The starting design was a 126-residue nanobody (VHH), modelled with its framework and CDR2 against the strands of the toxin YoeB from Candidatus Uhrbacteria and its CDR3 reaching across to the helices.

Target sequence: MPVTIWYAPEFKRDYKKLPDEVKEALKARGLLFQGHPFHPLLKTHKLAGALDGVFAFTVDFRHRVLFRFMGKDVVMLLRVGDHSVYRRR

Starting design: QVQLQESGGGLVQPGGSLRLSCAASGFTFGSYSMYWVRQAPEKGLEWVSTINEGGDDTWYKDSVKGRFTVSRDNAKNTLYLQMNSLKPEDAAQYYCAKIKGALFNLVGSNEDLVYRGQGTQVTVSS

Predicted starting complex, target first:
Amino acid sequence: MPVTIWYAPEFKRDYKKLPDEVKEALKARGLLFQGHPFHPLLKTHKLAGALDGVFAFTVDFRHRVLFRFMGKDVVMLLRVGDHSVYRRR
Amino acid sequence: QVQLQESGGGLVQPGGSLRLSCAASGFTFGSYSMYWVRQAPEKGLEWVSTINEGGDDTWYKDSVKGRFTVSRDNAKNTLYLQMNSLKPEDAAQYYCAKIKGALFNLVGSNEDLVYRGQGTQVTVSS
Repeated sequence: MPVTIWYAPEFKRDYKKLPDEVKEALKARGLLFQGHPFHPLLKTHKLAGALDGVFAFTVDFRHRVLFRFMGKDVVMLLRVGDHSVYRRR
Repeated sequence: QVQLQESGGGLVQPGGSLRLSCAASGFTFGSYSMYWVRQAPEKGLEWVSTINEGGDDTWYKDSVKGRFTVSRDNAKNTLYLQMNSLKPEDAAQYYCAKIKGALFNLVGSNEDLVYRGQGTQVTVSS
């Protein structure tokens, strides 16, 4: 039931740059995501266009995580940041 | 107790083919999704392909899709990776892997998420 989370190198770099407050929010949302990737509070949705096949979930008011599936129970976290993570239309 | 043994690597020319095998023991093989991962020089562990328990669903890294085919034989506890149209960028140590079911860890290494064998080397050179 819980998903296993694989981390892209870009995600780790993004994470290190986040303010501590956002890191704490991400820890809480990451635990929720691991148990229930489509929980309503996460607002998980599929992206389109240049990001086709990629999904996003909400960390806080301004921050999102981008991810893709590696299998039915494994995801790869790709990027985290504010609305600029969508810049590649 | 989980034991995985990769084989079938070797030296091939660009465009060549190899078939990797992975013998599994110490767990109920047919109850778990299985993974191929690889490690190239100067890179961390890279996911390549996934196959579900029954072998009817598969996932591929974009750069290998259409060239690699993952399969399994649950009666023989064996996982396979058919690699065609090999490119120099495919050169790596290849591992079959089983997910450990790790706790959420934002600073951990992907290597800590899997059981894997010793690997088998794939070398692609002109």

All structures and binding outcomes here were predicted by computation, not measured. Numbering is sequential along each chain and follows no antibody scheme.

Binder V37, L45, W47, N110, L113 and V114 surrounded target W6. Binder W59 lay over target M70, G71 and K72, and binder D62 formed a salt bridge with target R68. In CDR3, F104 rested against target I5, G30 and L31, while L106 sat among target Y7, F11, Y15, L26 and K27.

In round 1, following Y35R+A102D, the complex was predicted to be far less stable than the starting one. Binder Y35, in CDR1, had covered target V74, and A102, in CDR3, had grazed target Q34. The variant could not be placed reliably, but a charge beside the nonpolar valine may have been costly.

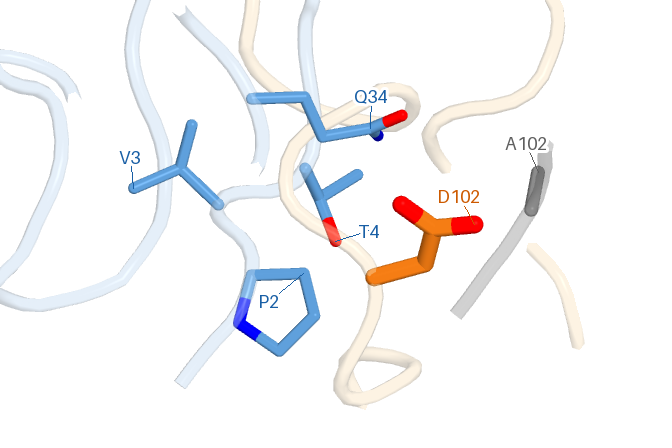
A102D, laid onto the earlier design's pose near target P2, V3, T4 and Q34, with the old side chain gray, the new one orange and target residues blue. Each close-up shows one of several predicted models, with close polar atoms joined by dashes; the text follows the consensus of the predictions, so the two can differ.

Given W59Y+N105D, the round 2 variant was expected to fall short of the starting design in binding. The mutations shrank the ring over target M70 and put a charge on a CDR3 residue whose backbone had hydrogen-bonded to target Y7. The new contacts were uncertain, and neither mutation could be blamed alone.

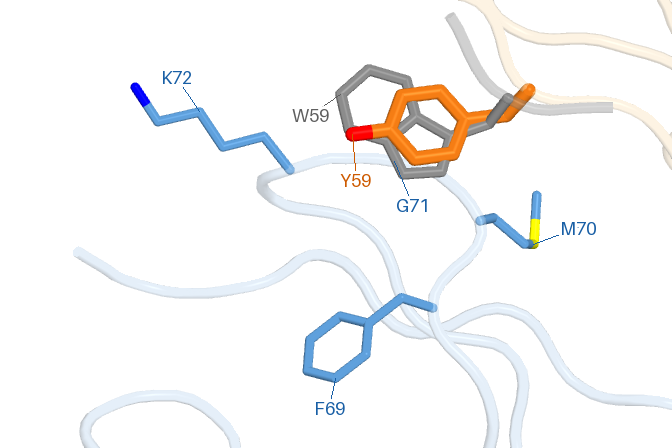
W59Y beside target F69, M70, G71 and K72.

With F104M+N105V in round 3, modelling suggested that binding would probably be compromised. No dependable pose emerged. Flexible methionine may have covered target G30 and L31 less well than the flat ring, or branched valine may have disturbed the backbone bond to target Y7.

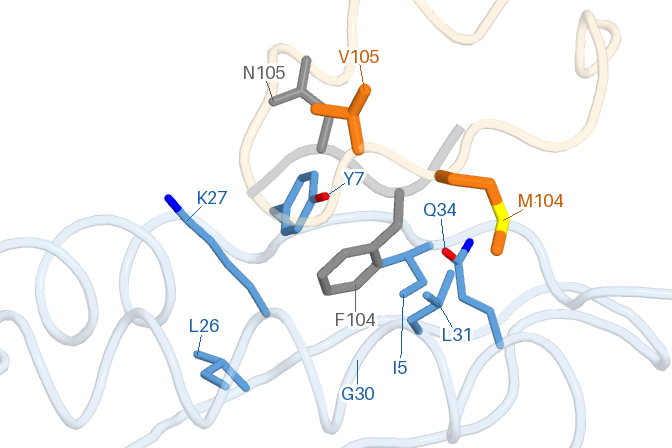
F104M and N105V with target I5, Y7, G30, L31 and Q34.

Following N105D+L113E in round 4, the computed complex was less stable than the starting one. Binder L113, in CDR3, had helped enclose target W6, where a glutamate would plausibly pay a price for shedding water. There was no trustworthy structure to confirm this.

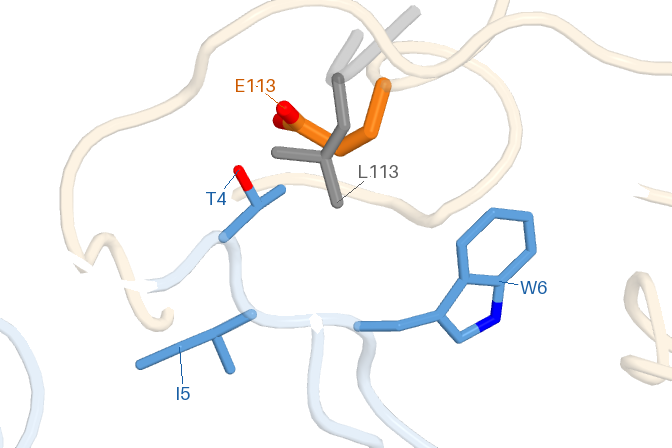
L113E next to target T4, I5 and W6.

Given E53Y+N110D, the round 5 variant was expected to bind far more weakly than the starting design. E53, in CDR2, had no lasting target contact, whereas binder N110 had touched target W6 and hydrogen-bonded to the backbone of target Y7. Aspartate lacks asparagine's hydrogen-bond donor, a possible cause, though the pose was unresolved.

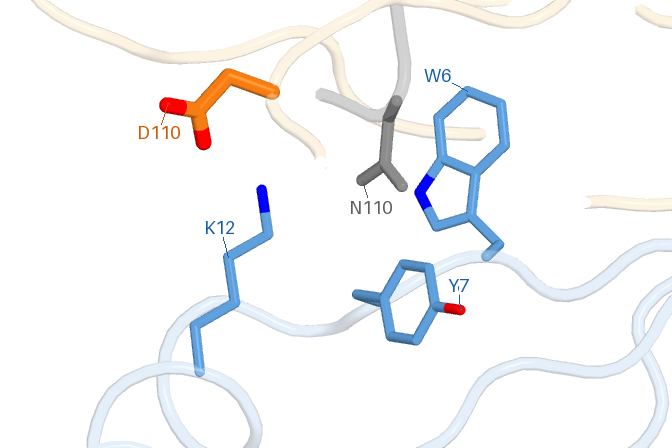
N110D, laid onto the earlier design's pose, with target W6, Y7 and K12.

With L106W+N110I in round 6, predicted binding was severely compromised, and the starting design remained the best so far. The variant's placement was unclear. Tryptophan may have overfilled the pocket by target F11 and Y15, and isoleucine could not supply the side-chain hydrogen bond to target Y7.

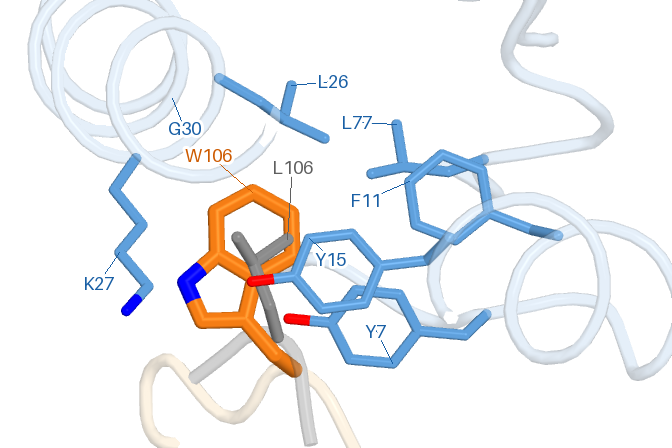
L106W among target Y7, F11, Y15, L26 and K27.

Following L103S+L106V in round 7, the complex was predicted to be far more stable, and both mutations were carried forward. Binder V106 no longer reached target L26 and K27 but made a backbone hydrogen bond to target K12. Binder F104 picked up target Y7 and L26, and the backbone of binder A102 bonded to target Q34. S103, like the leucine before it, only brushed target Q34, so the gain may have come from CDR3 settling differently.

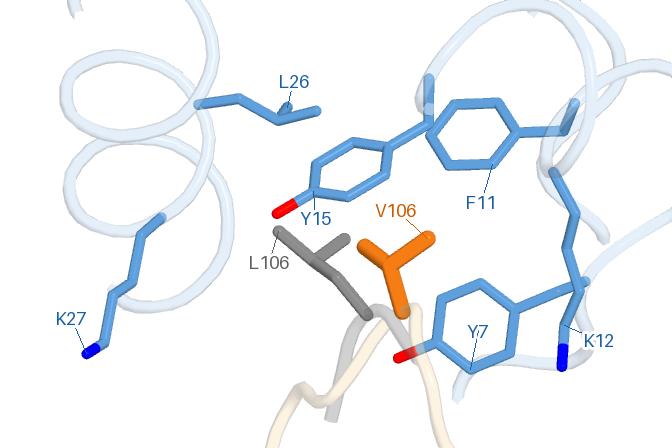
L106V with target Y7, F11, K12, Y15, L26 and K27.

Given T50Y+L113M, the round 8 variant was expected to fall far short of the best design so far in binding. T50, in CDR2, had lain against target M70 and hydrogen-bonded to its backbone. Tyrosine may have been too large there, or methionine a poorer partner for target W6; the pose was too uncertain to tell.

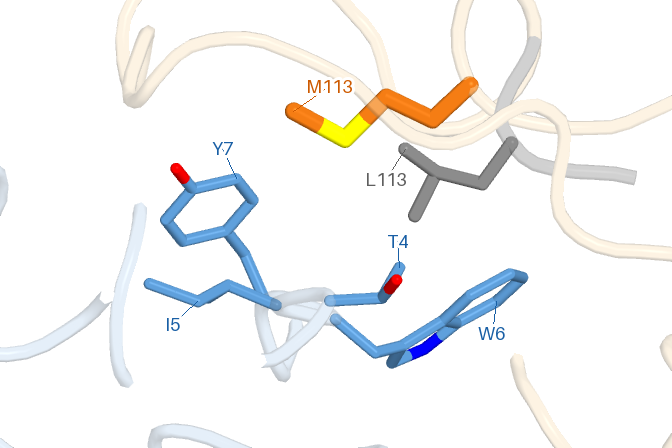
L113M alongside target T4, I5, W6 and Y7.

With E53K+N105D in round 9, predicted binding was essentially untouched, and neither mutation was kept. Binder E53 had by now formed a salt bridge with target K72, which lysine gave up, while D105 preserved the backbone bond to target Y7. The bridge therefore seemed dispensable, unless the two changes offset each other.

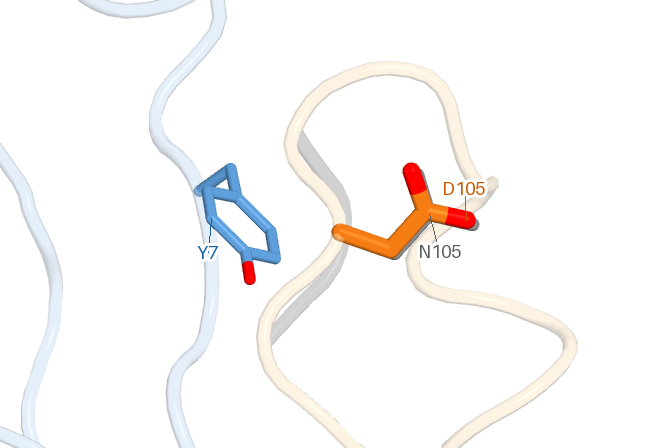
N105D beside target Y7.

Following W59T+N105F in round 10, the modelled complex was far less stable than that of the best design so far. Threonine was probably too small to replace tryptophan over target M70, G71 and K72, and a bulky ring at binder position 105 may have disrupted CDR3. The new contacts could not be established.

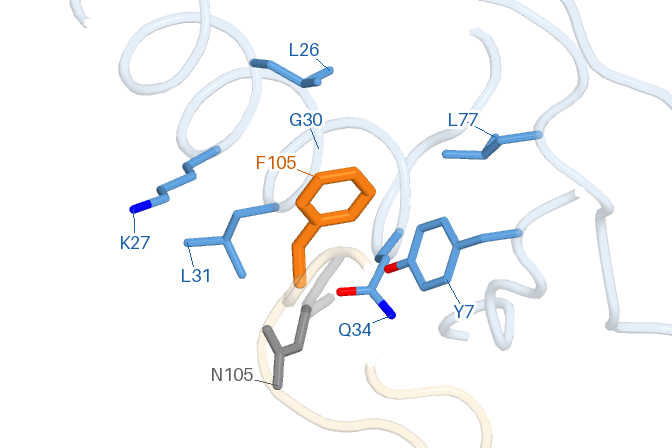
N105F with target Y7, L26, K27, G30 and L31.

Given V106L+V107N, the round 11 variant was expected to surpass the best design so far in binding, and it took that place. The restored binder L106 regained target L26 and K27 and kept the backbone bond to K12, though it left target Y7. Binder F104 lost target L26, and binder V37 gained contact with target W6. N107, like the valine, only skimmed target K12 and Y15. Fuller occupation of the pocket was a plausible cause, but was not isolated.

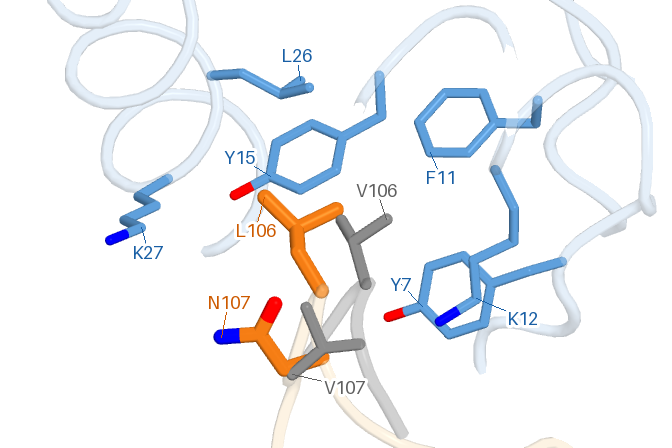
V106L and V107N with target F11, K12, Y15, L26 and K27.

With W59Y+A102P in round 12, modelling suggested that binding would probably be improved, and both mutations were kept. Binder Y59 traded target K72 for F69, and P102 settled against target P2. The backbone of binder S103 paired with those of target V3 and I5, and binder G101 hydrogen-bonded to target T4, while the backbone bonds to target Q34 were lost. Proline may have stiffened CDR3 in a shape suited to the strand's edge. W59Y had also appeared in round 2, so its partner mutation or the background apparently mattered.

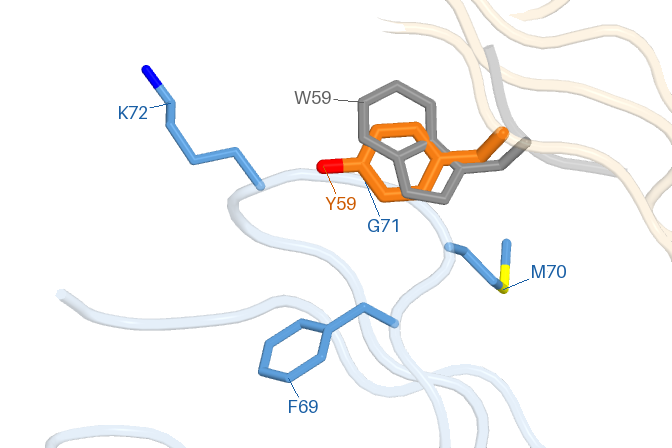
W59Y with target F69, M70, G71 and K72.

Following G101N+L113M in round 13, the complex was computed to be far less stable. Binder N101 lost the bond to target T4, and M113 touched target I5 instead of T4 and W6. Binder V114 gained target W6 as W47 lost it, binder P102 slid from target P2 to T4, and binder S103 unpaired from target V3. Together these suggested a displaced loop.

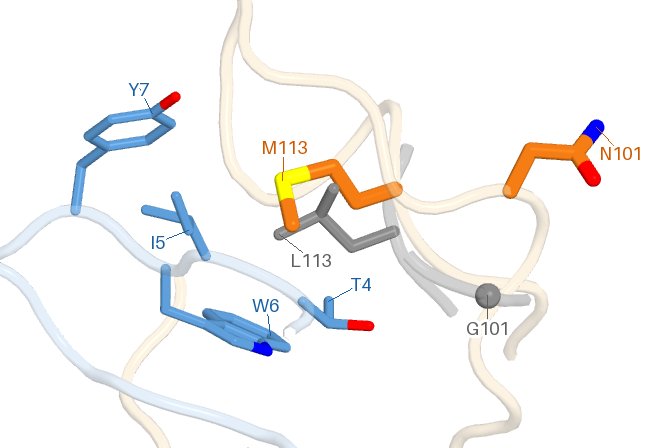
L113M and G101N near target T4, I5, W6 and Y7.

Given Y59R+L113Y, the round 14 variant was expected to bind far less well than the best design so far. Binder R59 retained target G71 but not F69 or M70, Y113 came away from target W6, and binder S103 lost its bond to target I5. Arginine probably suited the nonpolar patch poorly, and tyrosine may not have fitted the leucine's space.

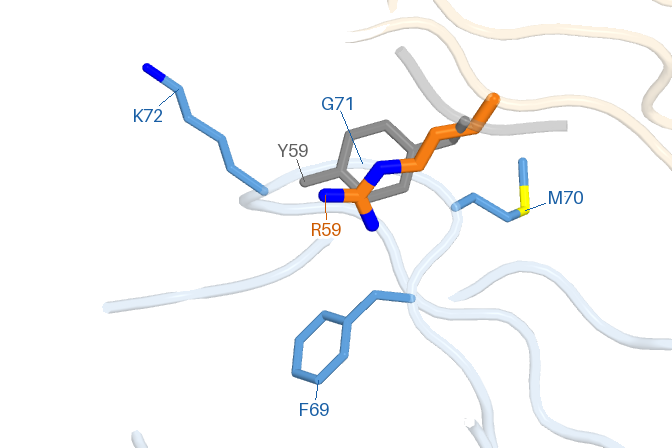
Y59R beside target F69, M70, G71 and K72.

With E53I+L106F in round 15, predicted binding was greatly compromised. Isoleucine removed the salt bridge to target K72. Binder F106 kept the leucine's contacts and added target Y7, yet binder S103 parted from target V3. Since the bridge had seemed dispensable in round 9, the larger ring may have pushed CDR3 out of position.

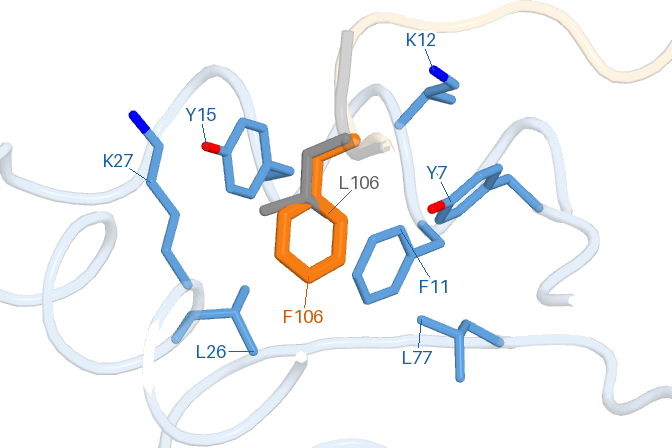
L106F among target Y7, F11, Y15, L26 and K27.

Following Y59F+G101A in round 16, the modelled complex was far less stable. Binder F59 lost target F69, A101 lost the hydrogen bond to target T4, and binder S103 again separated from target V3. Only a hydroxyl had been removed and a methyl added, which suggested a very exact fit at one or both sites.

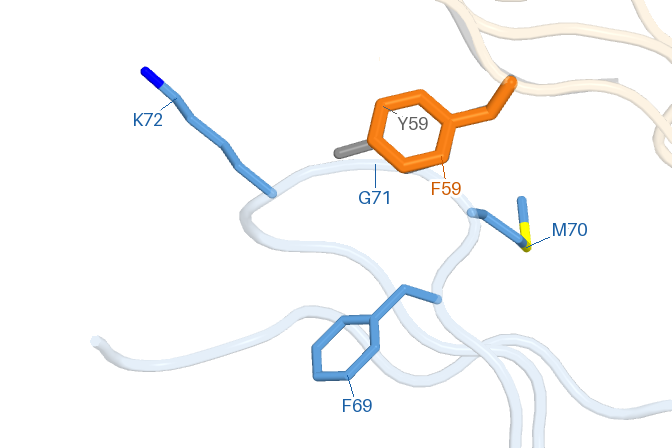
Y59F next to target F69, M70, G71 and K72.

Given Y59A+G101N, the round 17 variant was expected to fall far short of the best design so far in binding. Neither new residue held a consistent target contact, and binder S103 unpaired from both target V3 and I5, although binder L106 gained target Y7. Alanine presumably left the patch around target M70 uncovered, and the loop may have needed glycine's small size or backbone freedom.

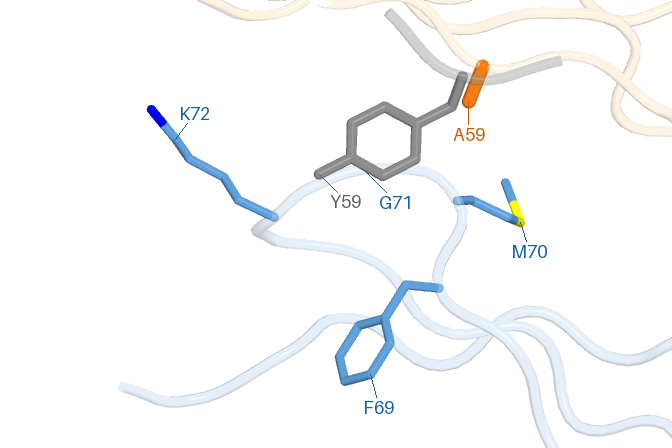
Y59A with target F69, M70, G71 and K72.

The best design overall was that of round 12. It differed from the start by W59Y+A102P+L103S+V107N and was predicted to bind far better, with a confidently modelled interface.

Final design: QVQLQESGGGLVQPGGSLRLSCAASGFTFGSYSMYWVRQAPEKGLEWVSTINEGGDDTYYKDSVKGRFTVSRDNAKNTLYLQMNSLKPEDAAQYYCAKIKGPSFNLNGSNEDLVYRGQGTQVTVSS

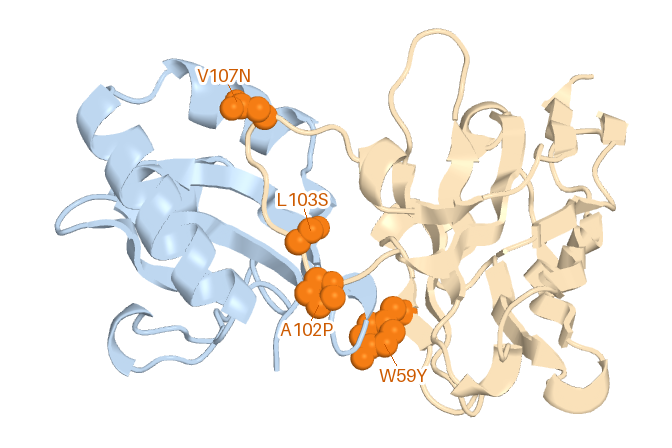
The whole final complex, with the target pale blue, the binder pale orange and the side chains that differ from the start as orange spheres.

The predictions favored a binder whose CDR3 backbone ran along target V3, T4 and I5, with glycine at 101, proline at 102 and serine at 103. Nonpolar contacts carried much of the remaining interface: binder V37, L45, W47 and L113 around target W6, binder F104 and a medium-sized leucine at 106 against the helices, and an aromatic ring at 59, tyrosine in the best design, over target M70. Small polar side chains at binder T50 and N110 hydrogen-bonded to the target's backbone, and binder D62 paired with target R68.

The predictions argued against replacing binder G101 or L113, putting large rings at 50 or 106, shrinking 59 to a small residue, removing the amide at 110, or setting charges against nonpolar patches. Because mutations always came in pairs, each of these preferences remained an inference. The most consistent warning was that every variant of the final design lost some backbone pairing at binder S103, and every one was predicted to bind far worse.